Engineer: The target is a carrier domain-containing protein from Acidobacteriaceae: MQIAINSTADIEALLIKLIKEGNPETPAEVVESKTVPFKDIKGFDSLSALEILTELEEETGIHVEDDIFYVDVKPKKFRSIQETASAIWATLQKGGKQHA

The starting nanobody is: QVQLVESGGGLVQAGGSLRLSCAASGFTSPRYYLAWYRQAPGKEREWVAAIISSGGSERYADSVKGRFTISRDNAKNTVYLQMNSLKPEDTAVYYCNVVIVAEDPGFDSYWGQGTQVTVSA

Backbone model:
Amino acid sequence: MQIAINSTADIEALLIKLIKEGNPETPAEVVESKTVPFKDIKGFDSLSALEILTELEEETGIHVEDDIFYVDVKPKKFRSIQETASAIWATLQKGGKQHA
Amino acid sequence: QVQLVESGGGLVQAGGSLRLSCAASGFTSPRYYLAWYRQAPGKEREWVAAIISSGGSERYADSVKGRFTISRDNAKNTVYLQMNSLKPEDTAVYYCNVVIVAEDPGFDSYWGQGTQVTVSA
Repeated sequence: MQIAINSTADIEALLIKLIKEGNPETPAEVVESKTVPFKDIKGFDSLSALEILTELEEETGIHVEDDIFYVDVKPKKFRSIQETASAIWATLQKGGKQHA
Repeated sequence: QVQLVESGGGLVQAGGSLRLSCAASGFTSPRYYLAWYRQAPGKEREWVAAIISSGGSERYADSVKGRFTISRDNAKNTVYLQMNSLKPEDTAVYYCNVVIVAEDPGFDSYWGQGTQVTVSA
């Protein structure tokens, strides 16, 4: 059964959980709302991001592209977990989909 | 040159089974992401299953859980999708997807040509 998402906070909590599970060598206290995964988590790369989003899709049915973890400006601005959750929520409000 | 060759599609009656294969070659990265997607006529391409390294190994879309199994044979550089209890709704072209890390925050994504799966009532 898929997890229902009703707020940005739900997405944030799930991202923290998934990122902790996917990065077991990172101390748990490092993974929190203000953490910027691409900058603050050693070894976190685009494949890590894709894997987290794949797990998110399995748990919730939400599909987003991996560029959700950054703002595509020059130079690229990487998002915190909280900012990423907000961006995902915004995508859902504009016609994104959560599968039944 | 990255090359992906899907095979194993065909026509099958509802309730039947098929096994798809995706033979991958032409890359040297020790880390890569493997997935299956599908696209039915008039619909957007949708994710079906993936093999990931973090937090577990296999992930599935809700619509195929319990019926499909993704696996890989590292010696043959081949990924499989075992599809059981097939339904007419599973009719689609199935695509293999390989993703390799790029040096920027991005990745190189490669797709096969697709293999048709048709499930008759």

Analyst: Every structure and binding outcome here is a computed prediction, not a measurement.

Engineer: Should I expect the first trial, R59G/F107I, to leave binding intact, or change it?

Analyst: Expect a large change for the worse. In the starting binder, R59 in CDR2 forms salt bridges with target E55 and E58, while F107 in CDR3 rests against target S46 and D66. The variant has no reliable pose, and neither replacement can be blamed alone.

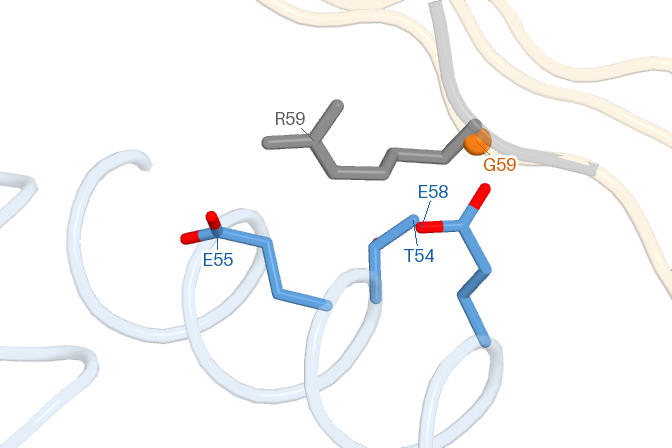
R59G is overlaid on the earlier pose near target T54, E55 and E58, with the old side chain gray, the new one orange and target residues blue. In every panel, a dashed line is a polar contact in that particular model; the text follows the consensus of the predictions, so the two can differ.

Engineer: Is R31G likely to make the binder stickier?

Analyst: No, likely far less sticky. R31 in CDR1 pairs with target D45 and lies against target L47. Glycine offers neither the charge nor the side chain, which may explain why no convincing complex emerges.

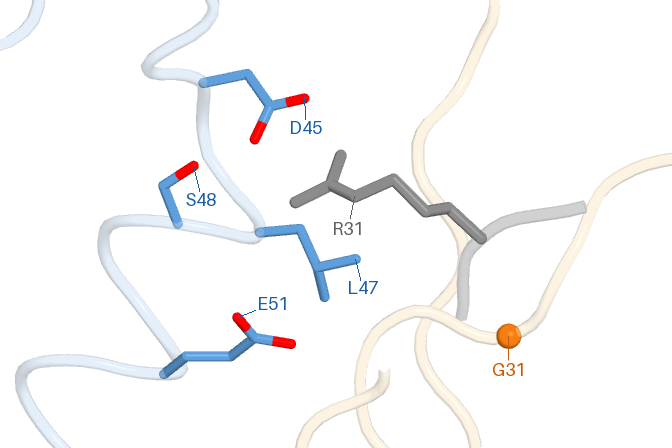
R31G is overlaid on the earlier pose beside target D45 and L47.

Engineer: Could you tell me whether Y33R/V99F is likely to hurt the interaction?

Analyst: It should actually help, and this becomes the parent sequence. In CDR1, R33 keeps tyrosine's hydrogen bond to target T54 and adds a salt bridge to E57 on the same acidic helix. In CDR3, F99 retains valine's contact with target L50 and reaches target H63 and E65. The pose shifts, bringing the binder's framework Y37 into the interface. This trial alone cannot divide the credit.

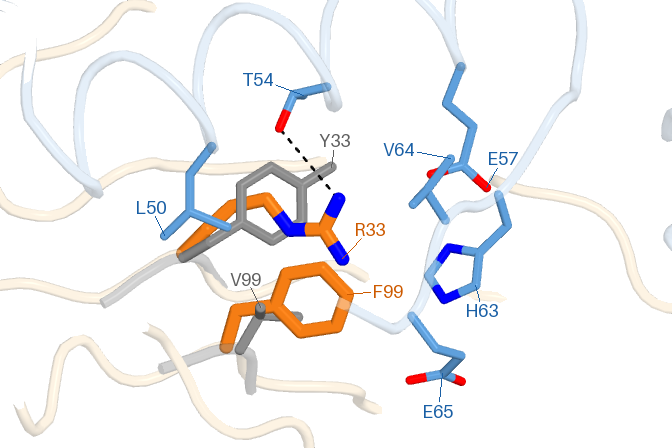
Y33R/V99F is shown near target L50, T54, E57, H63 and E65, with the old binder overlaid on the new pose.

Engineer: Does R33Y/F99E/P105M leave binding intact?

Analyst: No, predicted binding is severely impaired, with no dependable pose. This removes R33, puts an acid near target E65, and replaces the CDR3 proline nestled against target F38, Y70, K76 and F78. Any of these could contribute.

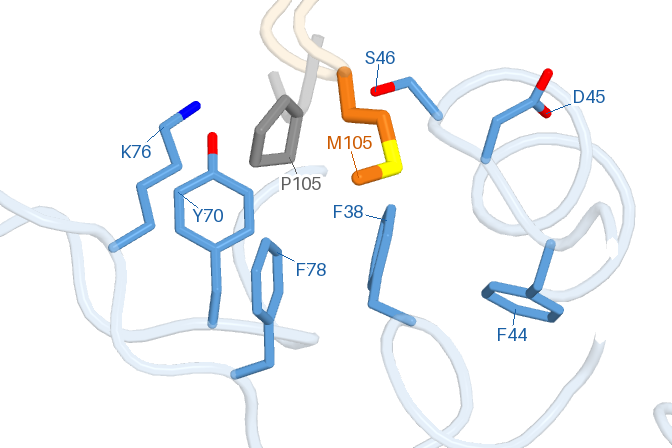
P105M is shown with target F38, Y70, K76 and F78.

Engineer: Should I expect R31T/G56D/F107N to preserve binding, or change it?

Analyst: Expect it to get much worse. In the parent sequence, R31 pairs with target D45, G56 has no lasting contact, and F107 lies against target L50, L53, D66 and D67. Losing charge pairing and hydrophobic cover could matter, but the variant's placement is too uncertain to say.

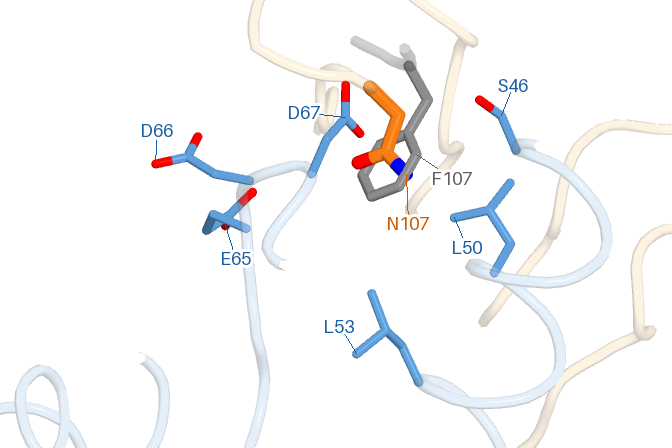
F107N is overlaid on the earlier pose near target L50, L53, D66 and D67.

Engineer: Is R33K/R59F likely to make the binder stickier?

Analyst: No, likely less sticky. K33 keeps the hydrogen bond to target T54 but lacks the salt bridge to target E57. F59 lies along target T54, E55 and E58 without arginine's charge pairing, and binder Y37 loses its hydrogen bonds. Together, these polar losses may outweigh the contacts gained.

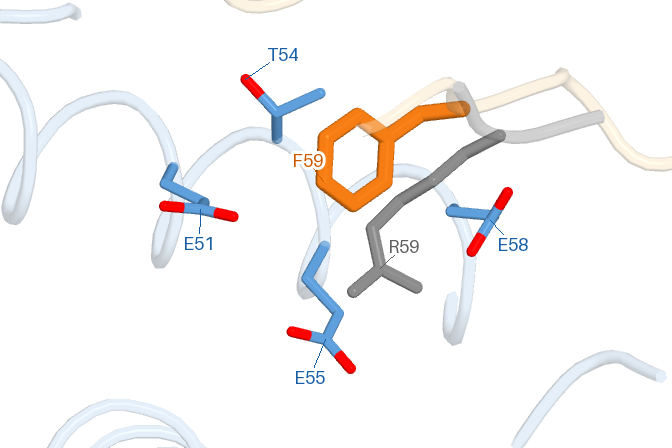
R59F is shown beside target T54, E55 and E58.

Engineer: Is I52S/P105G/S109D likely to hurt the interaction?

Analyst: Yes, it likely hurts badly, leaving no trustworthy pose. In the parent sequence, I52 in CDR2 touches target E51, P105 occupies the target's aromatic patch, and S109 in CDR3 hydrogen-bonds to target E65. Lost packing and repulsion between acids are both plausible causes.

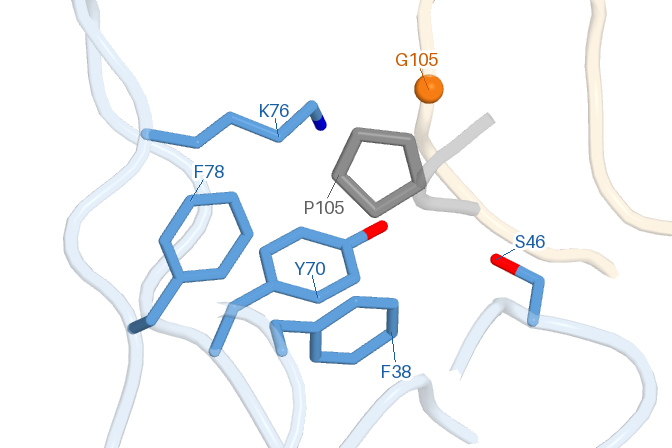
P105G is overlaid on the earlier pose near target F38, Y70, K76 and F78.

Engineer: Does I52T/V101P/P105G leave binding intact?

Analyst: No, modelled binding falls sharply. T52 still meets target E51, and P101 in CDR3 keeps valine's contact with target L47, but G105 only grazes target F38 and S46. The pose shifts and R33 loses its salt bridge. Vacating the aromatic patch may contribute, though that replacement is not isolated.

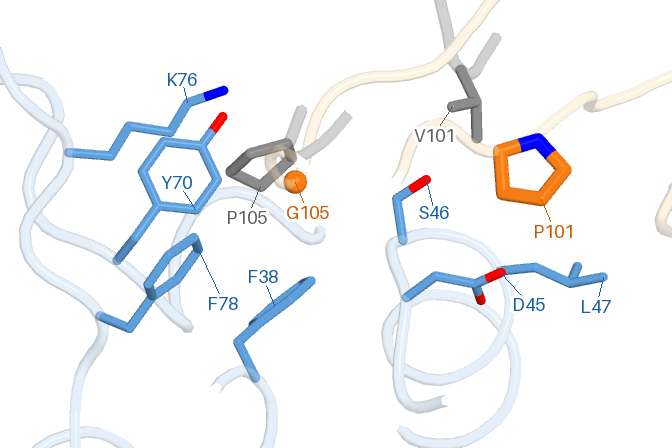
P105G and V101P are shown with target F38, D45, S46, L47 and Y70.

Engineer: Should I expect F99V to leave binding intact, or change it?

Analyst: Expect it to stay about the same, so the parent sequence keeps F99. Valine retains contact with target L50 and exchanges target H63 and E65 for D66. This variant is the starting binder with only Y33R, which points to arginine as the source of the earlier gain. Its salt bridge to target E57 disappears here, however, so that particular pairing seems dispensable.

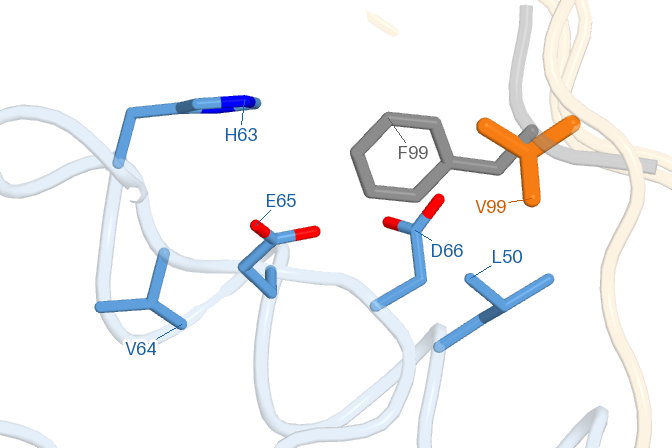
F99V is shown near target L50, H63, E65 and D66.

Engineer: Is F107V likely to make the binder stickier?

Analyst: No, likely less sticky. Valine still touches target L50 and D66, but loses target L53 and D67, including the backbone hydrogen bond to the latter. The site appears to need phenylalanine's reach as well as its hydrophobicity.

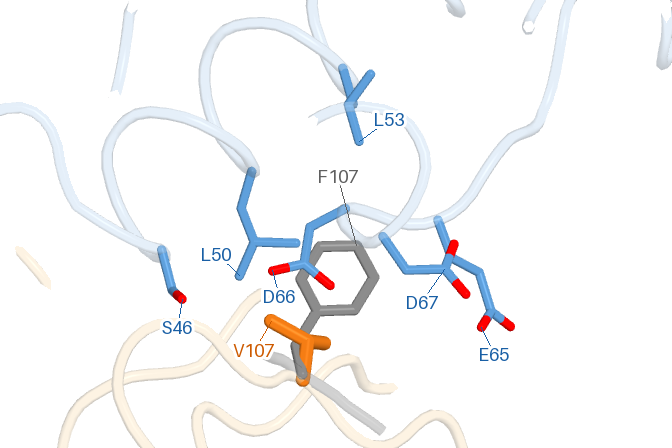
F107V is shown with target L50, L53, D66 and D67.

Engineer: Could you tell me whether F99E/P105G is likely to hurt the interaction?

Analyst: Yes, it likely hurts a great deal. E99 contacts only target L50, giving up target H63 and E65. G105 makes a backbone hydrogen bond to target S46 but abandons proline's aromatic neighbors. Both replacements shed packing, and glycine may also loosen the loop.

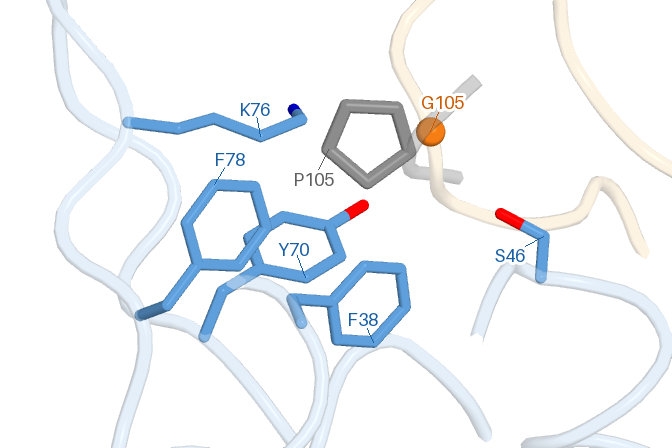
P105G is shown near target F38, S46, Y70 and F78.

Engineer: Does P105E leave binding intact?

Analyst: No, it impairs predicted binding. Glutamate hydrogen-bonds to target S46 instead of sitting against target F38, Y70, K76 and F78, while binder D104 loses its own bonds to that serine. This isolated replacement suggests that a compact, rigid, nonpolar ring suits the patch.

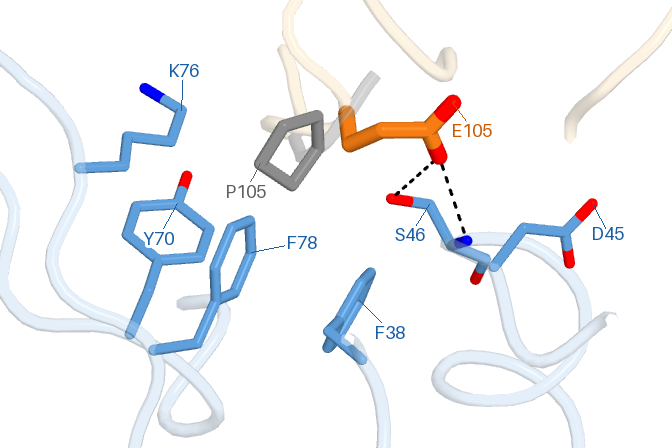
P105E is shown with target F38, S46, Y70, K76 and F78.

Engineer: Should I expect R31Q/G106R to preserve binding, or change it?

Analyst: Expect a change for the worse. Q31 stays against target L47 but cannot form the salt bridge to target D45. In CDR3, R106 loses glycine's backbone hydrogen bond to target S46 and merely brushes the surface. Either loss could be responsible.

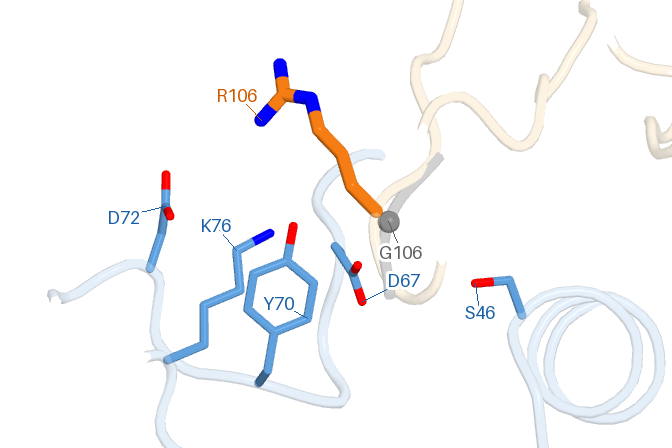
G106R is shown near target S46, D67 and Y70.

Engineer: Is R33K/G106D likely to make the binder stickier?

Analyst: No, likely less sticky. K33 again holds target T54 without bridging to target E57. D106 gains a hydrogen bond to target Y70 and a salt bridge to target K76, but loses the bond to target S46 and approaches the target's acidic D67. Repulsion there may offset the gains.

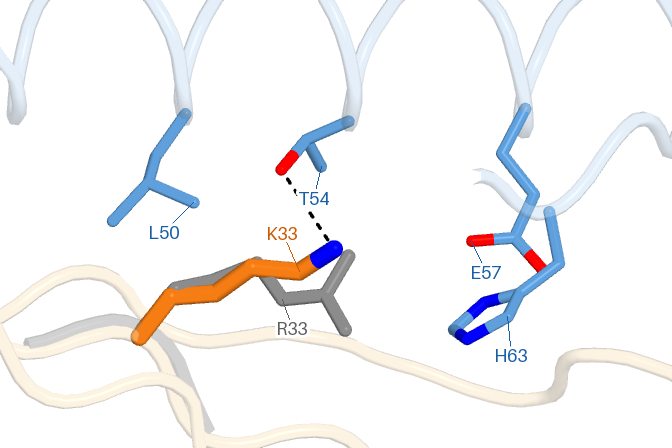
R33K is shown beside target L50, T54, E57 and H63.

Engineer: Is E58N in the binder likely to hurt the interaction?

Analyst: No, it should actually help, and it joins the parent sequence. Neither residue at this CDR2 position steadily touches the target, so direct contacts don't explain the gain. Elsewhere, binder E44 pairs with target K97, and binder D104 settles against target S46. Removing a negative charge may ease the approach to an acidic surface.

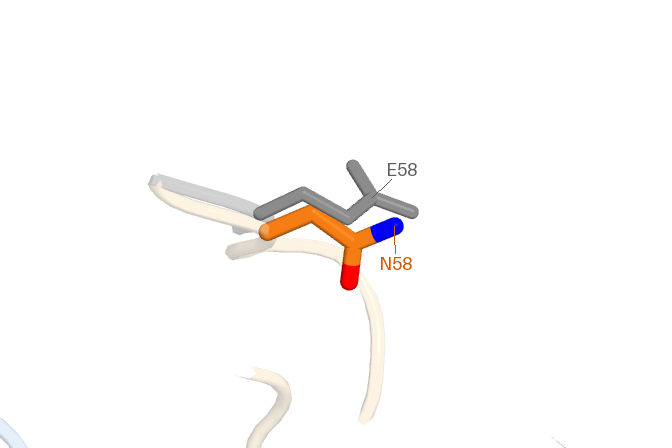
E58N is shown on the binder, with no target residue close enough to draw.

Engineer: Does I52T leave binding intact?

Analyst: No, predicted binding is greatly impaired. Threonine exchanges isoleucine's packing against target E51 for a hydrogen bond to it, and the contacts just gained by binder E44 and D104 vanish. Nonpolar bulk seems more useful here than a polar bond, even beside a charged residue.

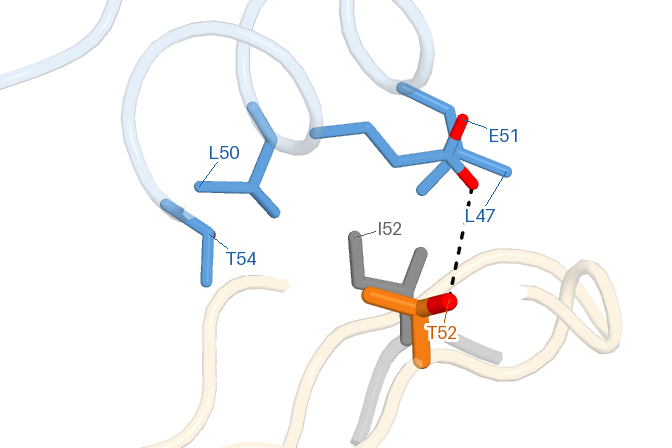
I52T is shown with target L47, L50, E51 and T54.

Engineer: Should I expect R59F/F99V/D104E to leave binding intact, or change it?

Analyst: Expect a change for the better, and all three enter the parent sequence. F59 gives up salt bridges but lies along target T54, E55 and E58. V99 touches target L50 and D66. E104 in CDR3 keeps aspartate's hydrogen bonds to target S46, still close to the like-charged target D45.

Meanwhile, binder R33 switches its salt bridge from target E57 to D66, and binder Y60 and K65 engage target E58. No single replacement earns the credit. R59F was also part of an earlier losing pair, so its value may depend on its neighbors.

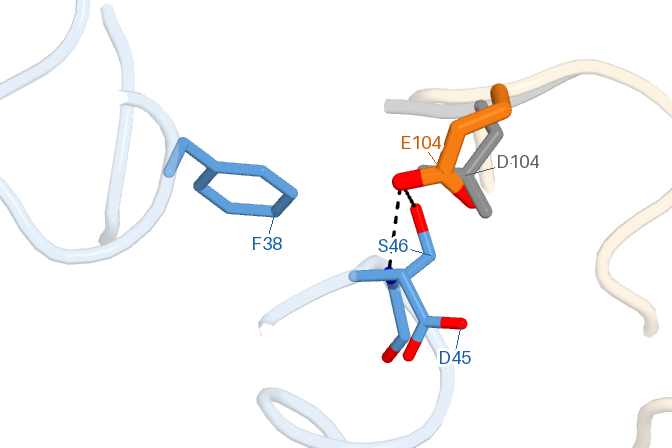
D104E is shown beside target F38, D45 and S46.

Engineer: Is R33L likely to make the binder stickier?

Analyst: No, likely far less sticky. Leucine fits against target L50 and T54, but loses the hydrogen bond to that threonine and the salt bridge to target D66. Packing alone appears insufficient at this position.

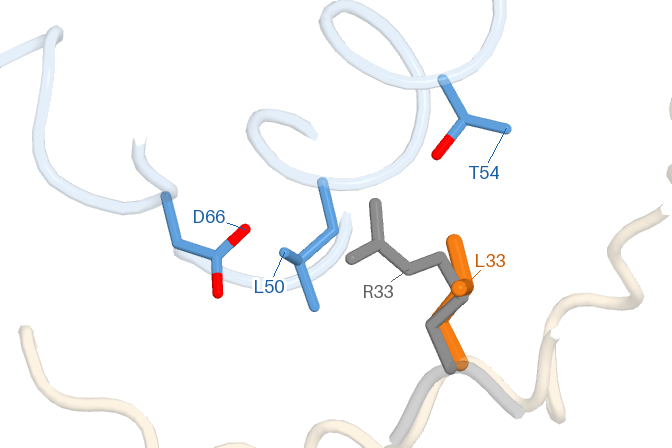
R33L is shown with target L50, T54 and D66.

Engineer: Which design comes out best overall?

Analyst: The one carrying Y33R/E58N/R59F/D104E, with position 99 back to valine. It has a confidently modelled interface and far better predicted binding than the start.

Its sequence is: QVQLVESGGGLVQAGGSLRLSCAASGFTSPRYRLAWYRQAPGKEREWVAAIISSGGSNFYADSVKGRFTISRDNAKNTVYLQMNSLKPEDTAVYYCNVVIVAEEPGFDSYWGQGTQVTVSA

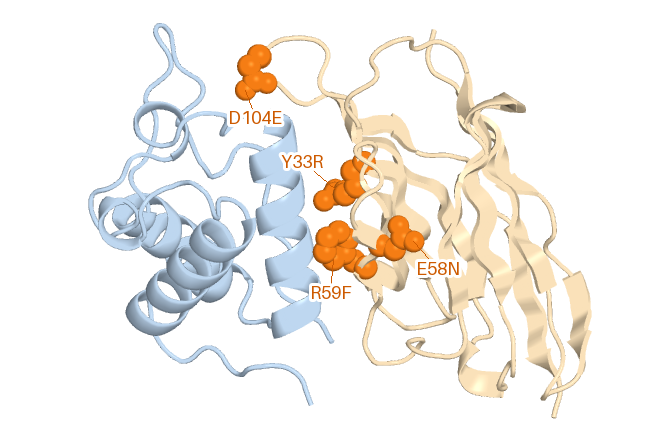
The final complex shows the target in pale blue and the binder in pale orange, with side chains that differ from the start as orange spheres.

Engineer: What does this target want from a binder?

Analyst: The predictions favor well-placed positive charge amid close nonpolar packing. The clearest evidence supports arginine at binder position 33, reaching target T54 and D66, proline at 105 against the target's aromatic patch, and a large hydrophobic ring at 107 spanning target L50 to D67. Binder positions 31 and 52, both finally against target L47, favor arginine over glycine and isoleucine over threonine, respectively.

The binder also does better with neutral asparagine at 58, and accepts valine or phenylalanine at 99. Support for its F59, E104 and G106 is less direct, since they change only in combinations.

The predictions argue against trimming the side chains at binder positions 31, 52 and 107, making 33 purely hydrophobic, or replacing P105. At 52 and 105, a new hydrogen bond does not appear to repay the lost packing.